# Side-chain changes in a minibinder against a bacterial four helix bundle protein

The target is a bacterial four helix bundle protein, or possibly one domain of it: MAKFRFQDLIIWQEAIVIGEKLFDIADILERKKLYRFSEQLRGAGMSISNNIAEGSGSTSKKEFIQFLNITKRSTYENANILILLNKRKIIGNEELNTLLEELDI

The starting design is a minibinder of 77 residues: MFYIVLALADKRDKFERFYGRVPRATGESGFTAEELLRIYLRFVEENIEDERERRRLLERLRNFSPRELHQLHYILV

In silico complex, binder last:
Amino acid sequence: MAKFRFQDLIIWQEAIVIGEKLFDIADILERKKLYRFSEQLRGAGMSISNNIAEGSGSTSKKEFIQFLNITKRSTYENANILILLNKRKIIGNEELNTLLEELDI
Amino acid sequence: MFYIVLALADKRDKFERFYGRVPRATGESGFTAEELLRIYLRFVEENIEDERERRRLLERLRNFSPRELHQLHYILV
């Protein structure tokens, strides 16, 4: 049984799934000693689910939507980082395209 | 579901004007999932000008489960 309301939200559950995939990439970056990219991706990836969870505690739907707008900006940040990784040949085109579709870019 | 929620939240002003014209639910428990689907499909058809975005949103909405439709409505309304 879910302990917090946001755990029942499909958008939160989906954000957790994409966040795990981004962390997998961040782990690879860390093993390659690309520490700045790894840290940036971990922060950007975590921000997606964090803002949904925080917004779910809002006192109004208007406030909740504001957090979802922040979530949208976080998906743009993740997309940018992934594109940079692709241009440096760290991730392939197929993986990039799959992740961008999941981030809805 | 993630994409749909964020795309419609971005168009919230248009949605609020559209939704204000929707007849009230006929049942005591609010809209059914079928009624919600019709409401959101109509909104997308009438208010999303970009053909590619409109087609993508319609495809995703038609595949929503009742639970997804009710959560979308809960978030937006």
């Amino acid at each position: 049984m879910a302990k917090f309301r946001f755990q029942d939200l499909i958008i939160w559950q989906e954000a957790i799934v994409i966040g795990e995939k981004l962390f997998d990439i961040a782990d690879i970056l860390e093993r390659k000693k690309l520490y700045r990219f790894s840290e940036q991706l971990r922060g950007a990836g975590m921000s997606i689910s964090n803002n949904i969870a925080e917004g779910s505690g809002s006192t109004s739907k208007k406030e909740f939507i504001q957090f979802l707008n922040i979530t949208k900006r976080s998906t743009y940040e993740n997309a940018n980082i992934l594109i940079l990784l692709n241009k440096r040949k760290i991730i392939g085109n197929e993986e990039l395209n799959t992740l961008l579709e999941e981030l809805d870019i | 579901m993630f994409y749909i929620v964020l795309a419609l939240a971005d168009k919230r002003d248009k949605f609020e004007r559209f939704y204000g014209r929707v007849p009230r639910a006929t049942g005591e428990s609010g809209f059914t999932a079928e009624e919600l689907l019709r409401i959101y499909l109509r909104f997308v058809e009438e208010n999303i000008e970009d053909e590619r975005e409109r087609r993508r949103l319609l495809e995703r909405l038609r595949n929503f489960s009742p639970r997804e439709l009710h959560q979308l409505h809960y978030i937006l309304v």

The site on the target is mostly helical. Leu9, Ile10, Ile11, Phe64, Ile65 and Leu68 provide a hydrophobic surface, accompanied by the charged Asp8, Glu14, Lys61, Lys62, Lys72 and Asp104. The binder meets it mainly through its N-terminus and helices 1 and 4.

All structures and binding outcomes described here are computed predictions, and none has been measured experimentally. Each round makes one change to the working design, the best variant so far, and is judged against it.

## Round 1: aspartate 10 to serine

Changing aspartate 10 to serine leaves computed binding about the same. Neither residue makes a steady contact with the target from this position in binder helix 1, so there appears to be little to gain or lose. The working design keeps Asp10.

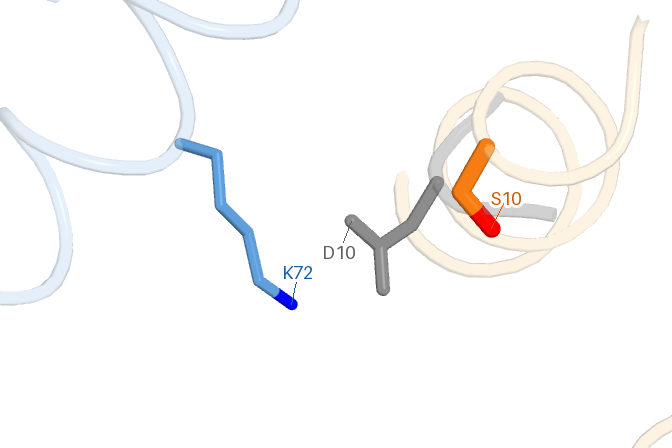
Aspartate 10 to serine near target Lys72, with the old side chain in gray, the new one in orange and the target in blue. Only one of the repeated predictions is pictured each time, with dashes for its possible hydrogen bonds; some don't hold up in repeat predictions, and the text doesn't count them.

## Round 2: glutamine 71 to arginine

Changing glutamine 71 to arginine is predicted to be severely damaging. From binder helix 4, Gln71 hydrogen-bonds to the backbone of target Asp8 and Ile10 and rests against Leu9 and Ile10. With arginine, the binder cannot be placed reliably on the target. The longer, charged side chain probably cannot reproduce the amide's close fit to the backbone, and Gln71 stays.

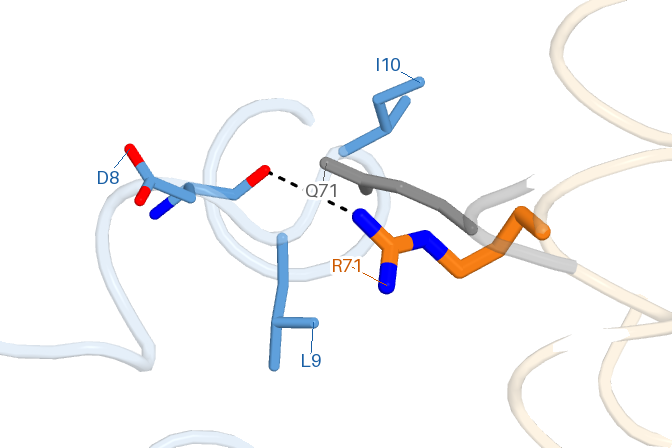
Glutamine 71 to arginine, with target Asp8, Leu9 and Ile10.

## Round 3: isoleucine 75 to lysine

Computed binding goes down sharply on changing isoleucine 75 to lysine. Ile75, also in binder helix 4, sits against target Ile11 and Phe64, whereas the lysine variant has no dependable binding arrangement. A likely reason is the cost of taking a charge out of water and placing it among nonpolar groups. The change is discarded.

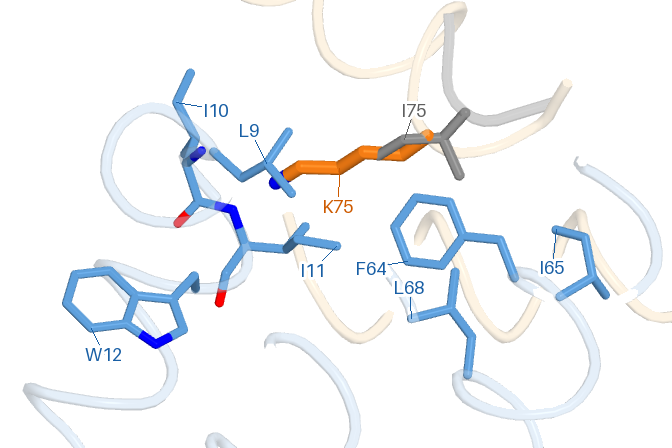
Isoleucine 75 to lysine, laid onto the earlier design's pose, among target residues including Ile11, Phe64, Ile65 and Leu68.

## Round 4: arginine 56 to glutamate

The change of arginine 56 to glutamate is predicted to be tolerated, with no clear gain or loss. Arg56 in binder helix 3 forms a salt bridge with target Asp104, while glutamate finds no lasting partner. The bridge seems to contribute little, perhaps because water competes for both charges. Arg56 is retained.

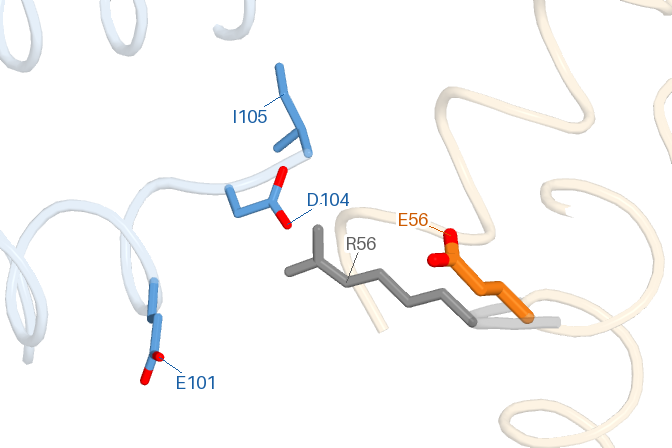
Arginine 56 to glutamate, with target Glu101, Asp104 and Ile105.

## Round 5: isoleucine 4 to valine

Shortening isoleucine 4 to valine is expected to enhance affinity. This position in binder helix 1 has no steady target contact before or after, although binder Arg56 gains a hydrogen bond to the backbone of target Asp104. The local contacts do not explain the improvement, which may come from a small shift in how the binder sits. Val4 enters the working design.

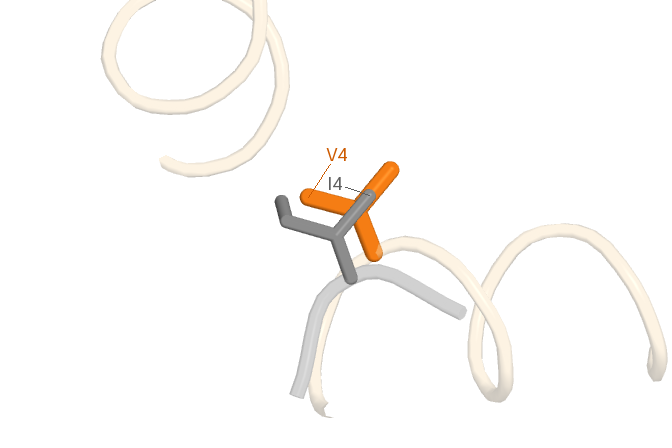
Isoleucine 4 to valine, with no target residue close enough to be drawn.

## Round 6: isoleucine 75 to serine

Changing isoleucine 75 to serine is predicted to weaken binding. Where isoleucine fits against target Ile11 and Phe64, serine only grazes Lys61, Phe64 and Ile65. Binder Phe2 and Ala9 gain contacts with target Ile18 and Leu68, respectively, without making up the loss. Taken with the lysine result, this suggests that the position needs nonpolar bulk, and Ile75 stays.

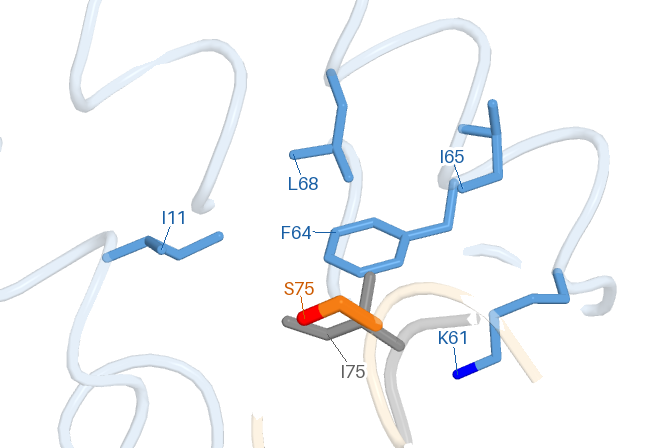
Isoleucine 75 to serine, with target Ile11, Lys61, Phe64, Ile65 and Leu68.

## Round 7: arginine 12 to tyrosine

Computed binding goes up on changing arginine 12 to tyrosine. In binder helix 1, Arg12 lies against target Ile65, and tyrosine extends that contact to Lys62. An aromatic ring can cover both an isoleucine and the hydrocarbon part of a lysine, and removing a positive charge near target Lys62 may also help.

Along the same helix, binder Phe2 exchanges target Ile52 for Ile18, while binder Leu6 and Ala9 pick up target Thr71 and Leu68, respectively. Tyr12 is carried forward.

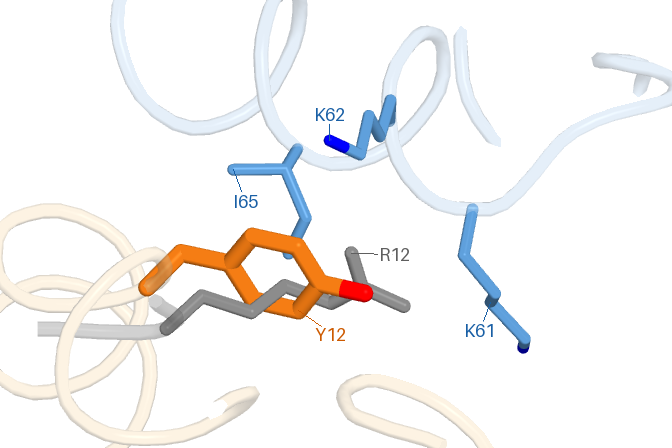
Arginine 12 to tyrosine, with target Lys61, Lys62 and Ile65.

## Round 8: glutamate 16 to serine

Changing glutamate 16 to serine has little effect on predicted affinity. Glu16 in binder helix 1 pairs with target Lys62, and serine gives up that salt bridge without forming another stable contact. As at binder position 56, the charge pair appears dispensable. The working design is unchanged.

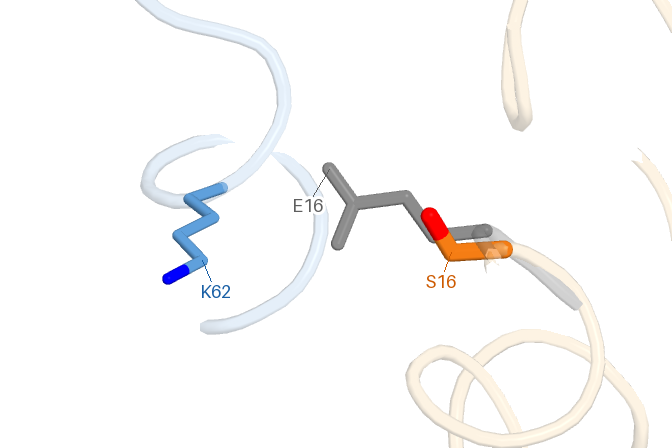
Glutamate 16 to serine, with target Lys62.

## Round 9: alanine 7 to glutamine

The change of alanine 7 to glutamine is predicted to be advantageous. Ala7 in binder helix 1 has no steady partner on the target, whereas the longer glutamine hydrogen-bonds to target Lys72. This added polar contact plausibly accounts for the gain, which comes even though binder Phe2 loses touch with target Ile18. Gln7 joins the working design.

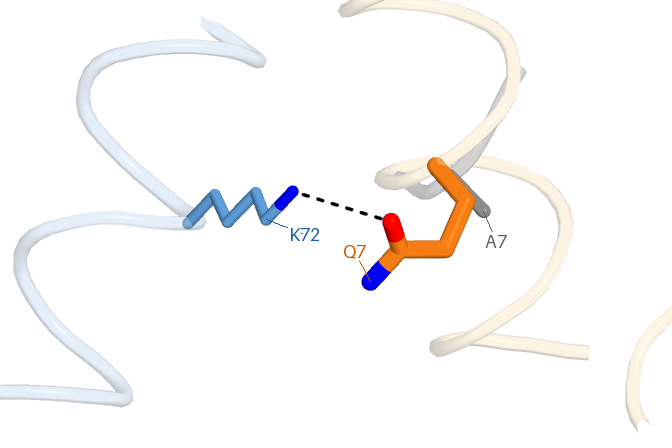
Alanine 7 to glutamine, with target Lys72.

## Round 10: glutamate 68 to tryptophan

Changing glutamate 68 to tryptophan is expected to reduce affinity. Glu68 in binder helix 4 touches target Ile10 and lies near the like charge of Glu14. Tryptophan keeps the former contact and removes the charge, but binder Arg67 loses its hydrogen bond to the backbone of target Asp8. The bulky ring may disturb its neighbour enough to outweigh any relief from repulsion. Glu68 remains.

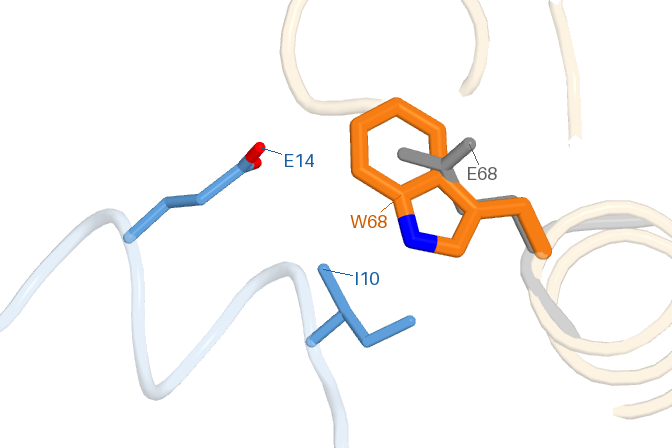
Glutamate 68 to tryptophan, with target Ile10 and Glu14.

## Round 11: methionine 1 to asparagine

Computed binding goes down with the change of methionine 1 to asparagine. At the binder's N-terminus, Met1 covers target Ile10 and Ile11 while its backbone hydrogen-bonds to Glu14. Asparagine preserves all but the Ile11 contact, and binder Phe2 trades target Thr71 for Glu14 and Ala15. A short polar side chain probably covers the isoleucine pair less well, and Met1 is kept.

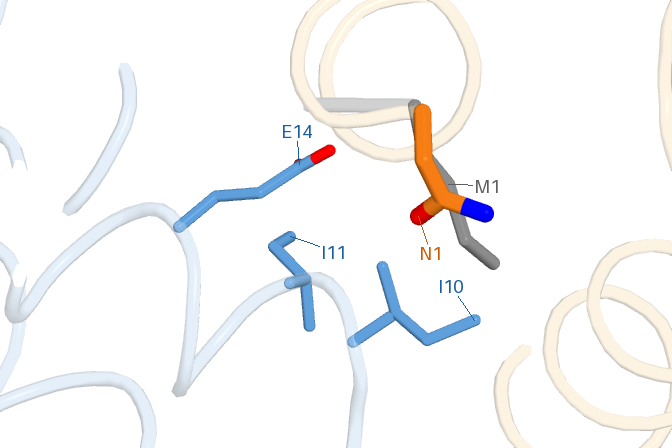
Methionine 1 to asparagine, with target Ile10, Ile11 and Glu14.

## Round 12: aspartate 10 to serine

In the present working design, changing aspartate 10 to serine again leaves computed binding essentially level. Binder Asp10 now forms a salt bridge with target Lys72, and serine replaces it with a hydrogen bond. Either polar contact seems adequate, and Asp10 stays.

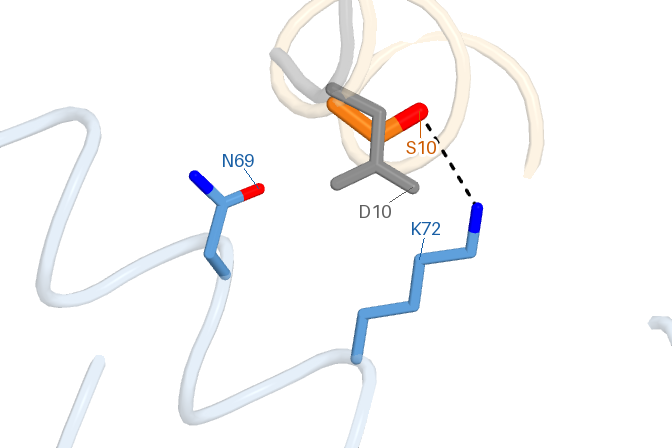
Aspartate 10 to serine, with target Asn69 and Lys72.

## Round 13: methionine 1 to isoleucine

Changing methionine 1 to isoleucine is predicted to weaken binding greatly. Isoleucine still contacts target Ile10 and Ile11, but the hydrogen bond from the binder's backbone to target Glu14 disappears. Branching close to the backbone may prevent the terminus from making both kinds of contact. Of the three residues tried, only the flexible methionine combines both isoleucine contacts with that bond, and it is retained.

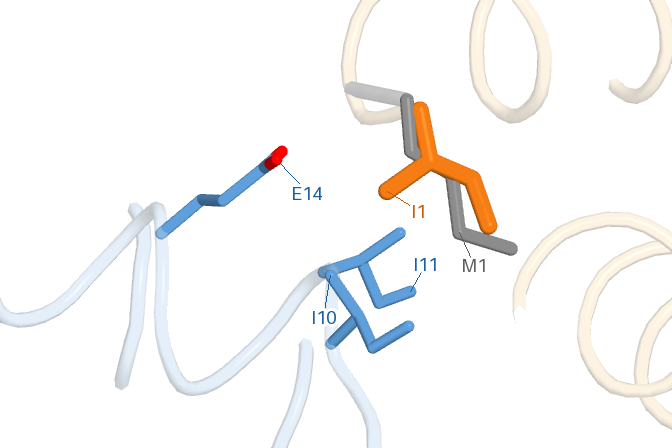
Methionine 1 to isoleucine, with target Ile10, Ile11 and Glu14.

## Round 14: glutamine 7 to glutamate

The change of glutamine 7 to glutamate is predicted to be tolerated, with binding about the same. The hydrogen bond to target Lys72 becomes a salt bridge. The two side chains are similar in length, so reaching the lysine with a polar group seems to matter more than charge. The working design keeps Gln7.

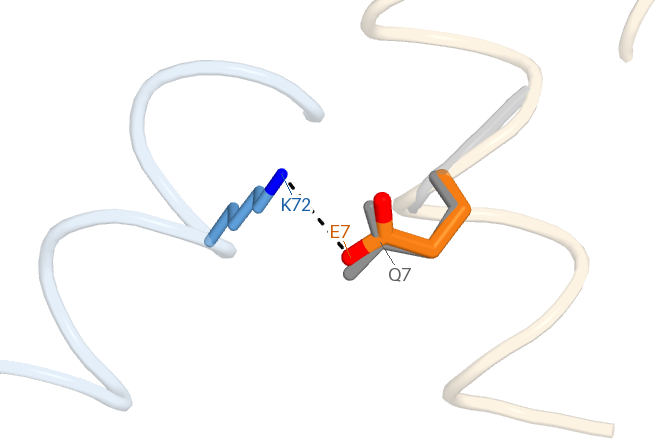
Glutamine 7 to glutamate, with target Lys72.

## Round 15: leucine 76 to glutamate

Changing leucine 76 to glutamate is expected to reduce affinity substantially. From binder helix 4, both residues only brush target Lys61 and Ile65, although binder Tyr12 loses its contact with target Lys62. These differences hardly explain so large an effect. Leucine may support the binder's own packing, and it stays.

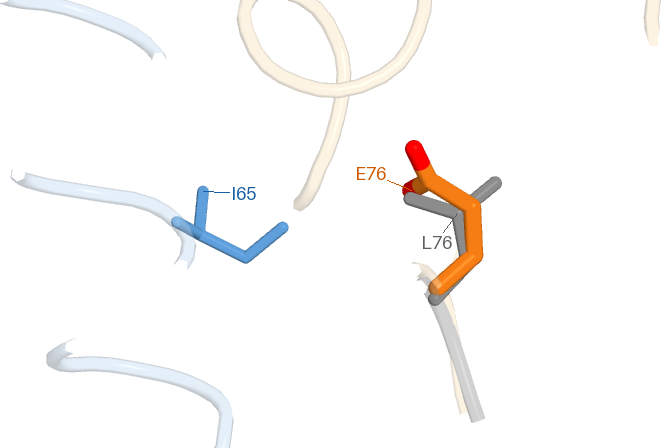
Leucine 76 to glutamate, with target Ile65.

## Round 16: valine 5 to tyrosine

Computed binding goes down steeply on changing valine 5 to tyrosine. Both residues contact target Ile11 from binder helix 1, but the N-terminus rearranges. Binder Met1 and Phe2 lose their backbone hydrogen bonds to target Glu14 and simply lean against it. The backbone of Met1 bonds to target Asp104 instead, and Phe2 leaves target Thr71. The ring is probably too large for this space, and the change is discarded.

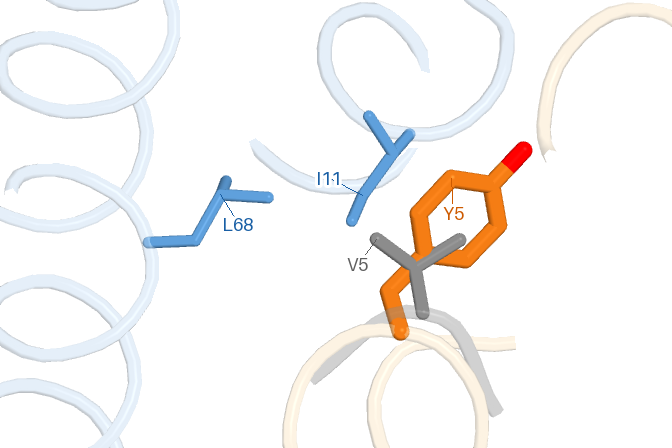
Valine 5 to tyrosine, with target Ile11 and Leu68.

## The resulting design

The best variant is that of round 9, which combines isoleucine 4 to valine, arginine 12 to tyrosine and alanine 7 to glutamine. Its predicted binding is far better than that of the starting design, and its interface is modelled with confidence.

Its sequence is: MFYVVLQLADKYDKFERFYGRVPRATGESGFTAEELLRIYLRFVEENIEDERERRRLLERLRNFSPRELHQLHYILV

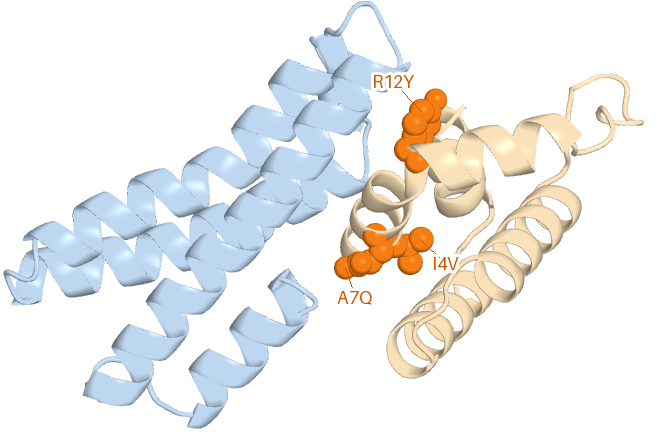
The whole final complex, with the target in pale blue, the binder in pale orange and the side chains that differ from the start as orange spheres.

## What this target wants from a binder

The predictions favor a closely fitted hydrophobic interface held by hydrogen bonds involving the backbone. On binder helix 4, this means an amide at position 71 for the backbone of target Asp8 and Ile10, and nonpolar bulk at 75 for target Ile11 and Phe64. Near the binder's N-terminus, they favor flexible Met1 and compact Val5, which cover target Ile11 while preserving the bonds to Glu14. Binder Phe2, Leu6 and Ala9 add further packing, although no round varies them.

Around this core, the predictions favor tyrosine at binder position 12, against target Lys62 and Ile65, and glutamine or glutamate at binder position 7 to reach target Lys72. Binder Val4 and Leu76 are also preferred despite little or no direct contact, whereas the salt bridges from binder positions 10, 16 and 56 each appear dispensable.

The binder changes predicted to be worth avoiding are arginine at 71, lysine or serine at 75, glutamate at 76, asparagine or isoleucine at 1, and large aromatic rings at 5 or 68.